Researcher: The target is an archaeal NrdH-redoxin, with this sequence: MTRVVVYTAPNSEWCEKVKQFLKENDIRFDEVDLSKEPERIRELEQKSGQRGVPVIDVDGVIVVGFDEEKLIKALHL

The starting binder is a nanobody: EVQLLESGGGLVQPGGSLRLSCAASGRTERINLTGWFRQAPGKGREFVATILLAGGTAYYGDSVKGRFTISRDNSKNTAYLQMNSLRAEDTAVYYCAAIDWEQNPNQIRLLYLYWGQGTQVTVSS

Backbone model:
């Protein structure tokens, strides 16, 4: 079972584009909204090497930003 | 750089009310979100409420919905947390937080987090 986690913040077009892409491809995901859990920015930084959103963790494969090609590869689409 | 200063904490009886203030200073024009978090003894920090600068949309933790209201006064760079119908479970140190985020051309948004020093709220008979 593939676990997908998306790190987001409000008012981000790119975060919304990622979520829409995953929904359109029937990918179930957990959302970490950093405005509600800001302590987890450290977790985001540790996983991705930077503090920006969106970040998508696909079973440990980290995709930074809305990078459709990397998402397709990580999700085997 | 942003500094946050909380005030308004204190001792109150169950069912009572308090209003917390969070005054921001420094480069406040870059703050996109202000919020309140709390930490009870022996527990982790819990989300209470946030308010977006743009549009003023507010979000609340499930344990405080309907009892707490977050607001802000942009002319004073100050956010407020109105706490009504207080319960013993609301006893905690309340921290103001602010998030500055910076849009960049690489389809990401950088996040910078600032914390205040905390103000004690004690709800006791």
């Amino acid at each position: 079972m593939t676990r997908v986690v998306v790190y987001t913040a409000p008012n981000s077009e790119w975060c919304e584009k990622v979520k829409q892409f995953l929904k359109e491809n029937d990918i179930r995901f957990d959302e970490v909204d950093l405005s509600k859990e800001p302590e987890r920015i450290r977790e985001l930084e540790q996983k991705s090497g930077q503090r920006g959103v969106p970040v998508i963790d696909v079973d440990g494969v980290i995709v930074v930003g809305f990078d459709e090609e990397k998402l397709i590869k990580a999700l085997h689409l | 750089e942003v500094q946050l200063l909380e005030s308004g904490g204190g001792l109150v009886q169950p069912g009572g009310s308090l209003r917390l203030s969070c005054a921001a200073s420094g480069r406040t024009e870059r703050i996109n979100l202000t919020g309140w978090f709390r930490q009870a003894p022996g527990k982790g920090r819990e989300f209470v409420a946030t308010i977006l600068l743009a549009g003023g949309t507010a979000y609340y933790g499930d344990s405080v919905k309907g009892r707490f209201t977050i607001s802000r006064d942009n002319s004073k760079n100050t956010a407020y947390l109105q706490m009504n119908s207080l319960r013993a479970e609301d006893t905690a140190v309340y921290y103001c937080a602010a998030i500055d985020w910076e849009q960049n051309p690489n389809q990401i948004r950088l996040l910078y987090l600032y914390w205040g020093q905390g103000t004690q709220v004690t709800v006791s008979s």

How does it sit on the target?

Modeller: The prediction cannot place it reliably. All structures and binding changes here are computed, not experimentally observed. Residues are numbered sequentially along each chain, without an antibody numbering scheme. Each design is compared with the parent, the best design so far.

Researcher: What happens if the binder's CDR3 takes isoleucine 99 to threonine, arginine 109 to serine and leucine 110 to glutamine?

Modeller: Predicted binding is weaker. The mutations trade two hydrophobic side chains and a charge for neutral polar groups, and the binder's position stays uncertain.

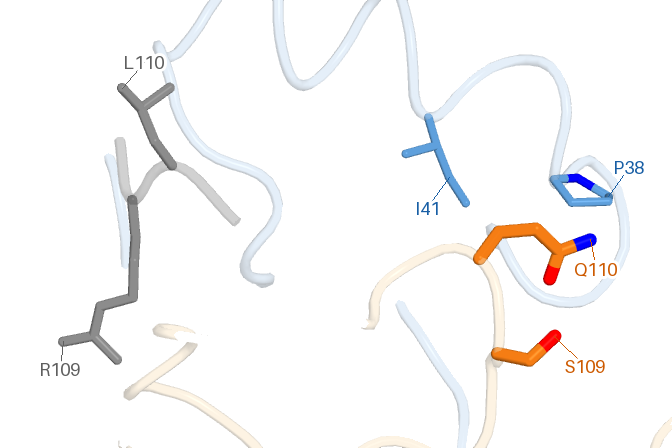
Arginine 109 to serine and leucine 110 to glutamine near target Pro38 and Ile41, with old side chains gray, new ones orange and target residues blue. Only one of the repeated predictions is pictured each time, with dashes for its possible hydrogen bonds; the text follows the consensus of the predictions, so the two can differ.

Researcher: And leucine 52 to tyrosine in CDR2, with isoleucine 99 to threonine and leucine 111 to phenylalanine in CDR3?

Modeller: That is a predicted loss. The added aromatic rings offer more surface, but no dependable interface forms.

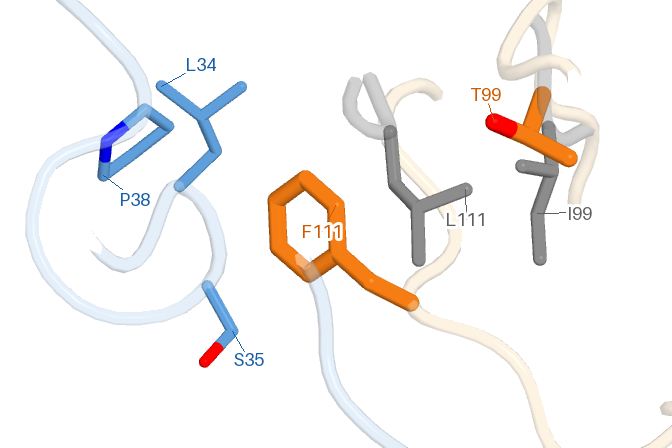
Leucine 111 to phenylalanine and isoleucine 99 to threonine, with target Leu34, Ser35 and Pro38.

Researcher: What about isoleucine 108 to valine, arginine 109 to lysine and leucine 111 to alanine?

Modeller: Predicted binding is reduced. These trim CDR3 while keeping its charge, and the binder still finds no settled site.

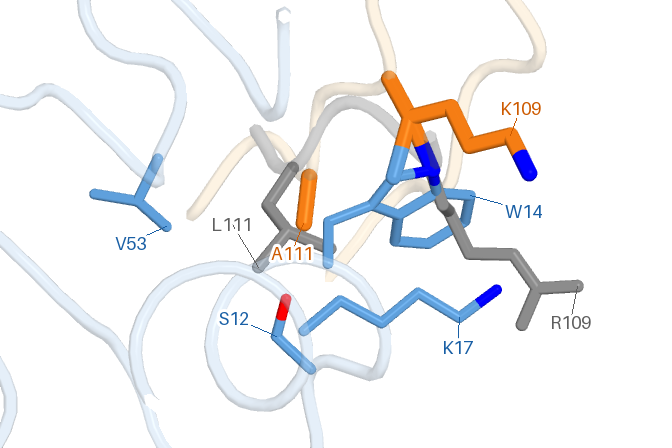
Arginine 109 to lysine and leucine 111 to alanine, with target Ser12, Trp14 and Val53.

Researcher: Leucine 52 to isoleucine, arginine 109 to tyrosine and leucine 111 to glutamate?

Modeller: The combination is predicted to be damaging. CDR3 becomes more negative, but there are no trustworthy contacts to show whether that matters.

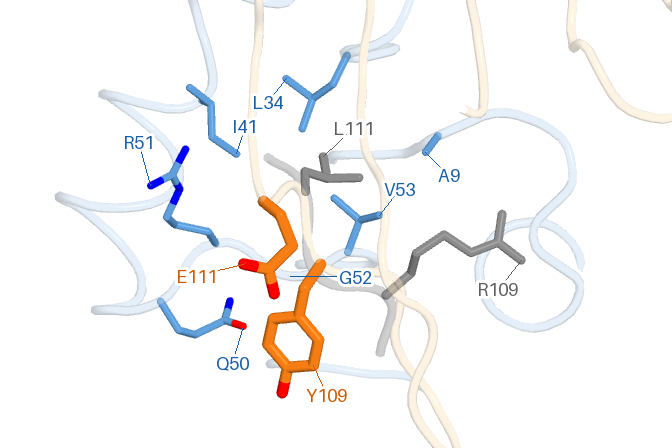
Arginine 109 to tyrosine and leucine 111 to glutamate, with target Ile41, Arg51 and Gly52.

Researcher: How does threonine 50 to glutamate in CDR2 fare alongside leucine 113 to isoleucine in CDR3?

Modeller: Predicted binding is weaker. An acid could pair with a target arginine, but the placement is too doubtful to support such a pairing.

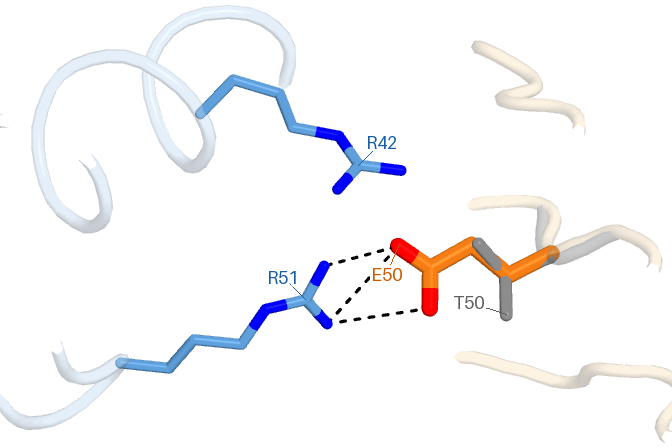
Threonine 50 to glutamate, with target Arg42 and Arg51.

Researcher: Suppose we combine arginine 109 to tyrosine with leucine 111 to proline?

Modeller: The pair is predicted to be harmful. Proline restricts the loop's backbone, yet the binder's orientation remains unresolved.

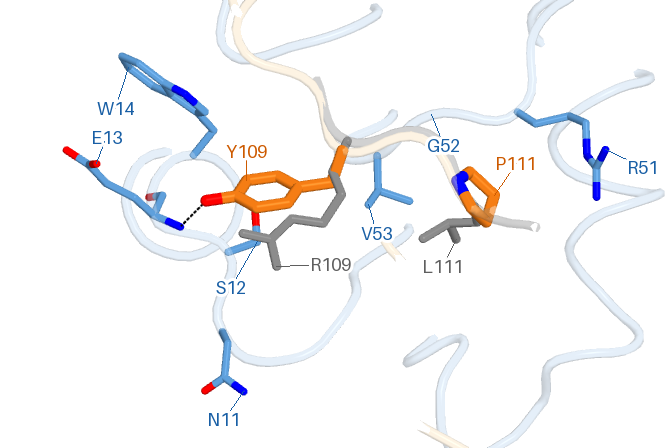
Arginine 109 to tyrosine and leucine 111 to proline, with target Trp14, Arg51 and Val53.

Researcher: Leucine 52 to alanine, isoleucine 108 to tyrosine and leucine 113 to glutamate?

Modeller: The result is a predicted loss. Three aliphatic side chains are replaced, with no reliable contacts to explain the outcome. The starting design is still the parent.

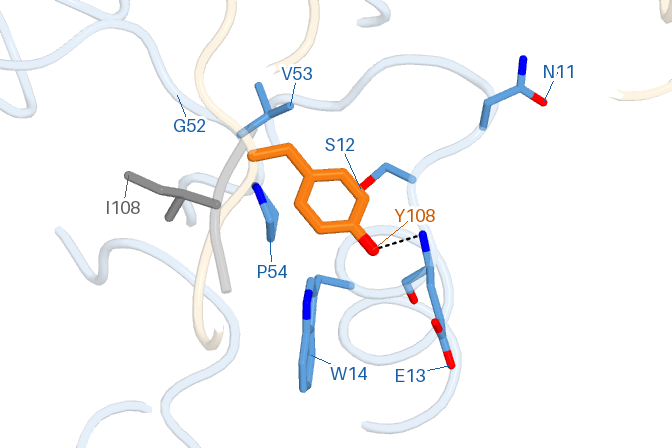
Isoleucine 108 to tyrosine, with target Ser12, Trp14 and Val53.

Researcher: What about aspartate 100 to histidine, asparagine 106 to glycine and glutamine 107 to methionine, all in CDR3?

Modeller: Predicted binding is improved, and the binder now adopts a well-defined position. Its Met107 lies against target Gly52, Val53 and Val64, a nonpolar patch that plausibly suits methionine better than glutamine. Binder Gly106 grazes target Trp14, Val53 and Pro54, while His100 makes no lasting contact. No single mutation can take the credit, and all three carry forward in the new parent.

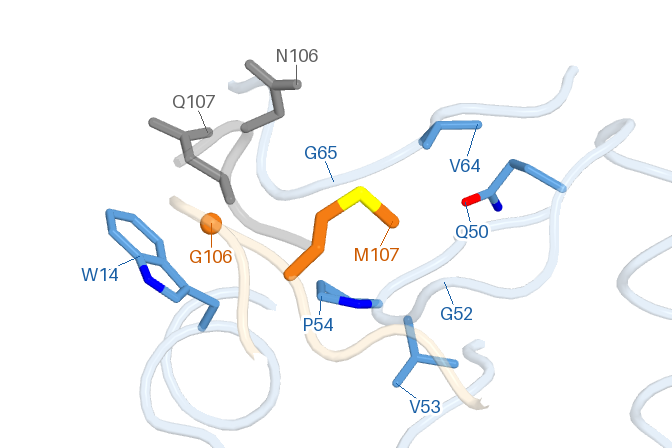
Glutamine 107 to methionine and asparagine 106 to glycine, with target Trp14, Gly52, Val53 and Val64.

Researcher: From there, isoleucine 99 to asparagine, glycine 106 to glutamate and leucine 113 to valine?

Modeller: Predicted binding is much weaker, and the defined placement is lost. In the parent, binder Ile99 brushes target Leu34, Ser35 and Pro38, and Leu113 rests on that same proline. Polar or charged groups at 99 and 106 may be poor matches for largely nonpolar surroundings, though the effects cannot be separated.

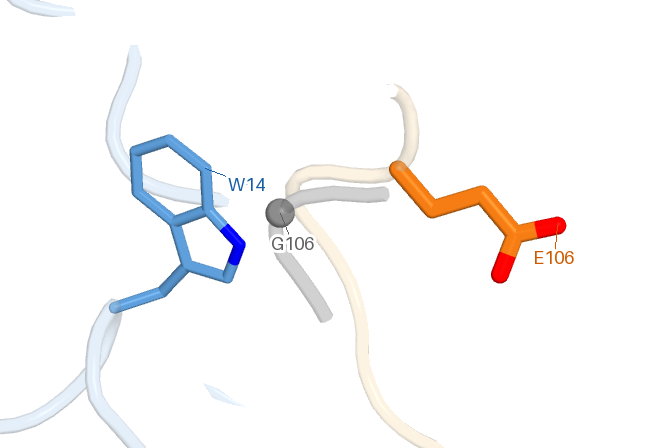
Glycine 106 to glutamate, with target Trp14.

Researcher: Tyrosine 59 to phenylalanine in CDR2, with leucine 113 to isoleucine?

Modeller: Predicted binding is essentially unchanged. The binder's ring at 59 still meets target Pro10, and Ile113 keeps the contact with target Pro38. Binder Arg109 also gains contact with target Arg51. Both mutations preserve nonpolar surface against a proline, which may explain the tolerance. The parent stays.

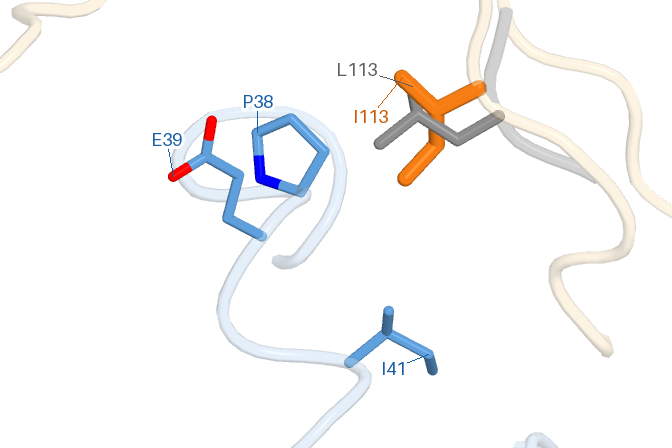
Leucine 113 to isoleucine, with target Pro38, Glu39 and Ile41.

Researcher: What if we make leucine 52 to glycine, isoleucine 108 to glycine and leucine 111 to glycine?

Modeller: This is predicted to be damaging, and the binder can no longer be placed with confidence. In the parent, Leu52 touches target Pro10 and Leu111 skims target Arg51. Binder Ile108 nestles against target Ser12 and Val53, forming a backbone-to-backbone hydrogen bond with the latter. Glycines remove that side-chain packing and probably loosen the loop that presents the bond.

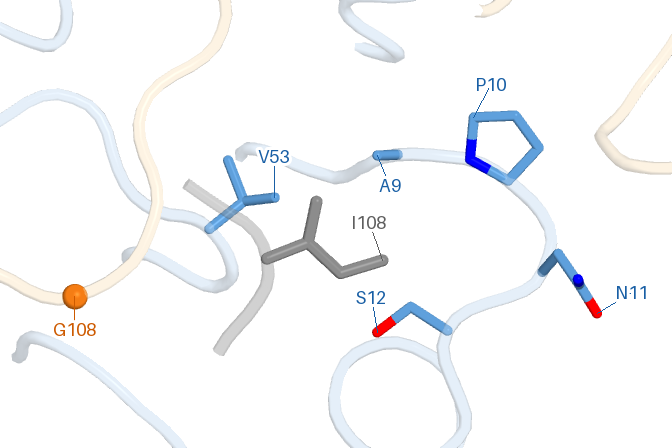
Isoleucine 108 to glycine, with target Ala9, Ser12 and Val53.

Researcher: Leucine 33 to histidine in CDR1, tryptophan 101 to valine and glycine 106 to tryptophan?

Modeller: It is a large predicted loss, again with no dependable placement. The parent has Leu33 against target Ser35, Trp101 against target Pro10, and Gly106 close to target Trp14. Aromatic rings stack well on proline, so losing Trp101 could be costly, but any of the three mutations might contribute.

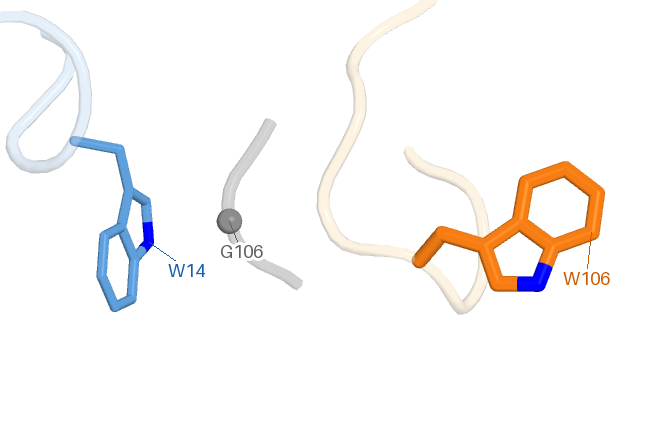
Glycine 106 to tryptophan, with target Trp14.

Researcher: And leucine 110 to phenylalanine alone?

Modeller: Predicted binding is much stronger. Binder Leu110 already contacts target Leu34 and Ile41 and makes hydrogen bonds involving the backbone with target Arg51. Phenylalanine keeps all of that and also reaches target Ala9 and Val53. The larger ring seems to fill a hydrophobic pocket that leucine only partly occupies. As the sole mutation it earns the credit, and this design becomes the parent.

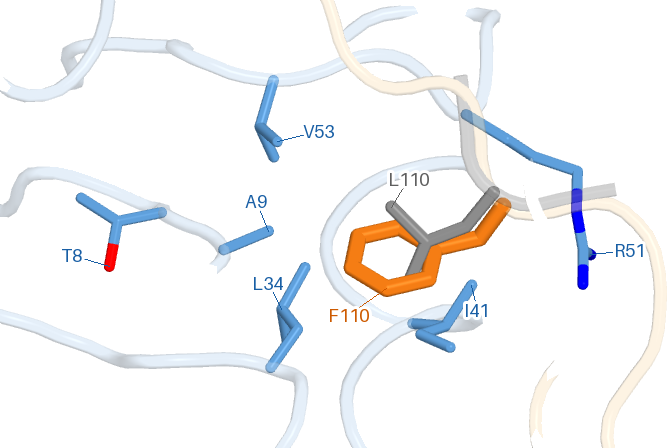
Leucine 110 to phenylalanine, with target Ala9, Leu34, Ile41, Arg51 and Val53.

Researcher: How about arginine 109 to tyrosine with leucine 113 to valine?

Modeller: The pair is predicted to be advantageous, and both carry forward. Binder Arg109 lies against target Arg51 and Gly52, whereas Tyr109 keeps only the glycine contact. Val113 still meets target Pro38, and binder Leu52 gains target Asn11. Meanwhile the binder loses Arg45's salt bridge to target Glu39, Gln103's hydrogen bond to the target Asn11 backbone, and Met107's contact with target Trp14.

The contacts alone don't explain the gain. Removing a positive charge beside the target's arginine might help. Both mutations appeared earlier in losing designs, so their company and the parent seem to matter.

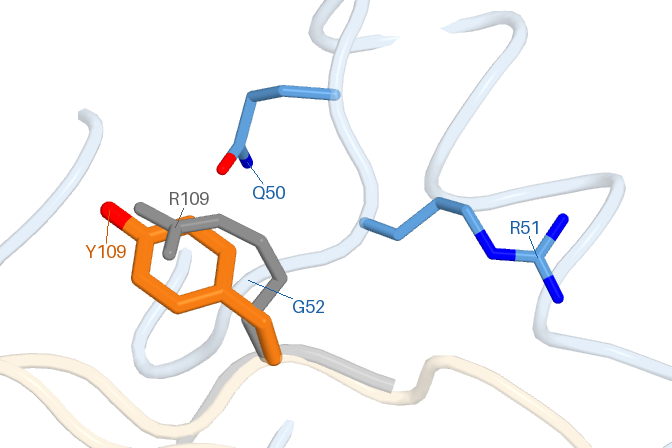
Arginine 109 to tyrosine, with target Gln50, Arg51 and Gly52.

Researcher: Tyrosine 59 to phenylalanine together with phenylalanine 110 to serine?

Modeller: Predicted binding is reduced. Binder Ser110 keeps a backbone hydrogen bond with target Arg51 but gives up all the ring's hydrophobic contacts. Phe59 no longer holds target Pro10, and Tyr109 leaves target Gly52. New contacts from binder Leu33, Ile108 and Leu111 do not compensate. Since phenylalanine at 59 was tolerated earlier, the vacated pocket is the likelier cause.

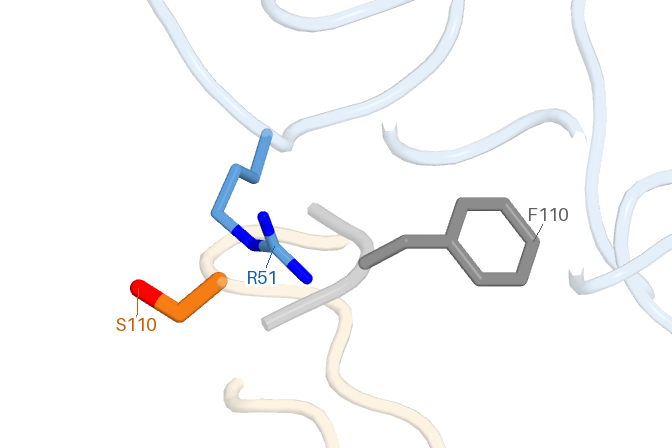
Phenylalanine 110 to serine, with target Arg51.

Researcher: What does glycine 106 to tryptophan do with tyrosine 112 to aspartate?

Modeller: This is a predicted gain, and the design becomes the parent. Where glycine only grazed the surface, binder Trp106 leans on target Trp14, and the backbone of binder Pro105 gains a hydrogen bond to that residue. Position 112 has no persistent target contact before or after. Contact between the two aromatic rings is an appealing explanation, but this design does not isolate it.

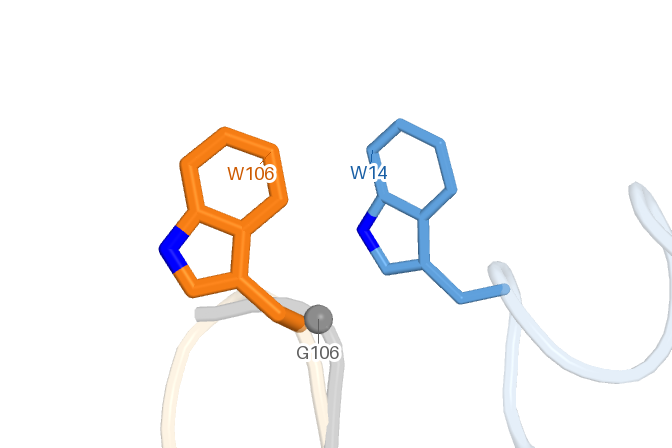
Glycine 106 to tryptophan, with target Trp14.

Researcher: Then threonine 34 to valine in the binder's CDR1, with tryptophan 106 to glycine?

Modeller: Predicted binding is about the same, so the parent stays. Binder position 34 makes no steady contact either way. Gly106 returns to brushing target Trp14, Val53 and Pro54, and Pro105's hydrogen bond disappears, while binder Met107 gains target Val64. This suggests Trp106 is dispensable. Asp112 may have contributed indirectly to the previous gain, or Val34 may offset a loss here.

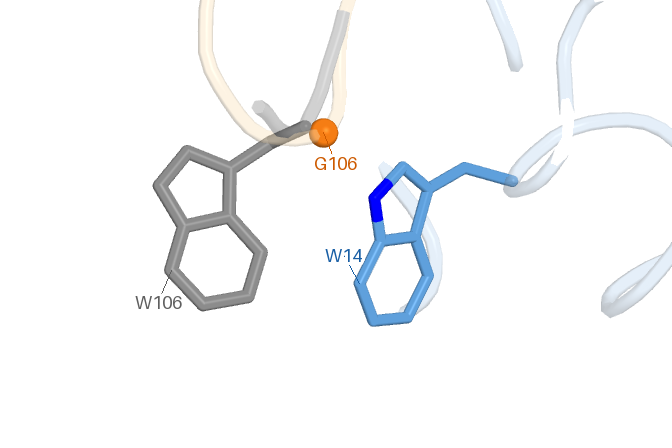
Tryptophan 106 to glycine, with target Trp14.

Researcher: And leucine 52 to isoleucine?

Modeller: It is predicted to be harmless, with no clear gain. Binder Ile52 keeps leucine's contact with target Asn11 and adds target Pro10. Either similarly sized aliphatic side chain appears to fit, and the parent keeps leucine.

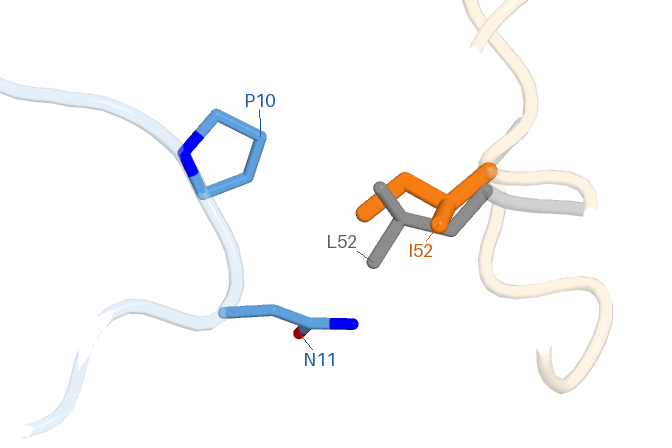
Leucine 52 to isoleucine, with target Pro10 and Asn11.

Researcher: Which design is best overall?

Modeller: The one carrying His100, Trp106, Met107, Tyr109, Phe110, Asp112 and Val113, all in CDR3. Its predicted binding is much stronger than the starting design's, and its interface is confidently modelled. Its sequence is: EVQLLESGGGLVQPGGSLRLSCAASGRTERINLTGWFRQAPGKGREFVATILLAGGTAYYGDSVKGRFTISRDNSKNTAYLQMNSLRAEDTAVYYCAAIHWEQNPWMIYFLDVYWGQGTQVTVSS

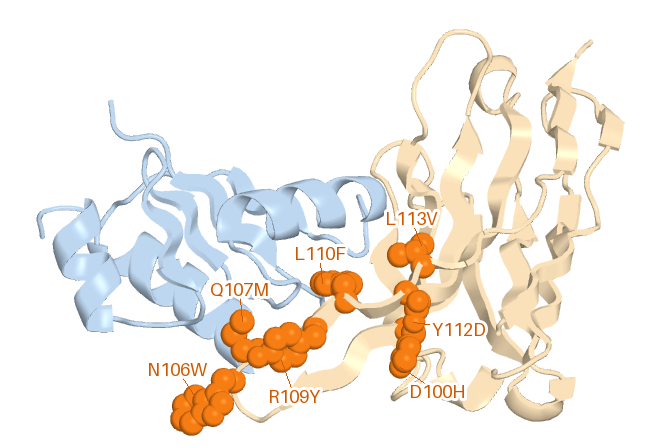
The whole final complex, with the target pale blue, the binder pale orange and side chains that differ from the start as orange spheres.

Researcher: So what does this target want from a binder?

Modeller: The predictions favor a CDR3 that lies along target Arg51 to Val53, with backbone hydrogen bonds from binder positions 108 and 110. The clearest preference is for phenylalanine at 110, reaching the hydrophobic pocket of target Ala9, Leu34, Ile41 and Val53. Beside it, the favored designs have nonpolar Met107 and Ile108, and Tyr109 over target Gly52, though none of these is tested alone.

Two target prolines offer further support. Pro10 meets the binder's aromatic Tyr59 and Trp101. Pro38 meets framework Phe37 and Trp115, along with position 113, where leucine, isoleucine and valine all fit. Binder position 52 accepts leucine or isoleucine, and 106 accepts glycine or tryptophan.

The predictions disfavor a small polar residue at 110, replacing the aliphatic side chains at 52, 108 and 111 with glycines, and combinations that shrink Trp101 or put polar groups at 99 and 106. Those warnings all come from grouped mutations, so they are less certain than the preference for Phe110.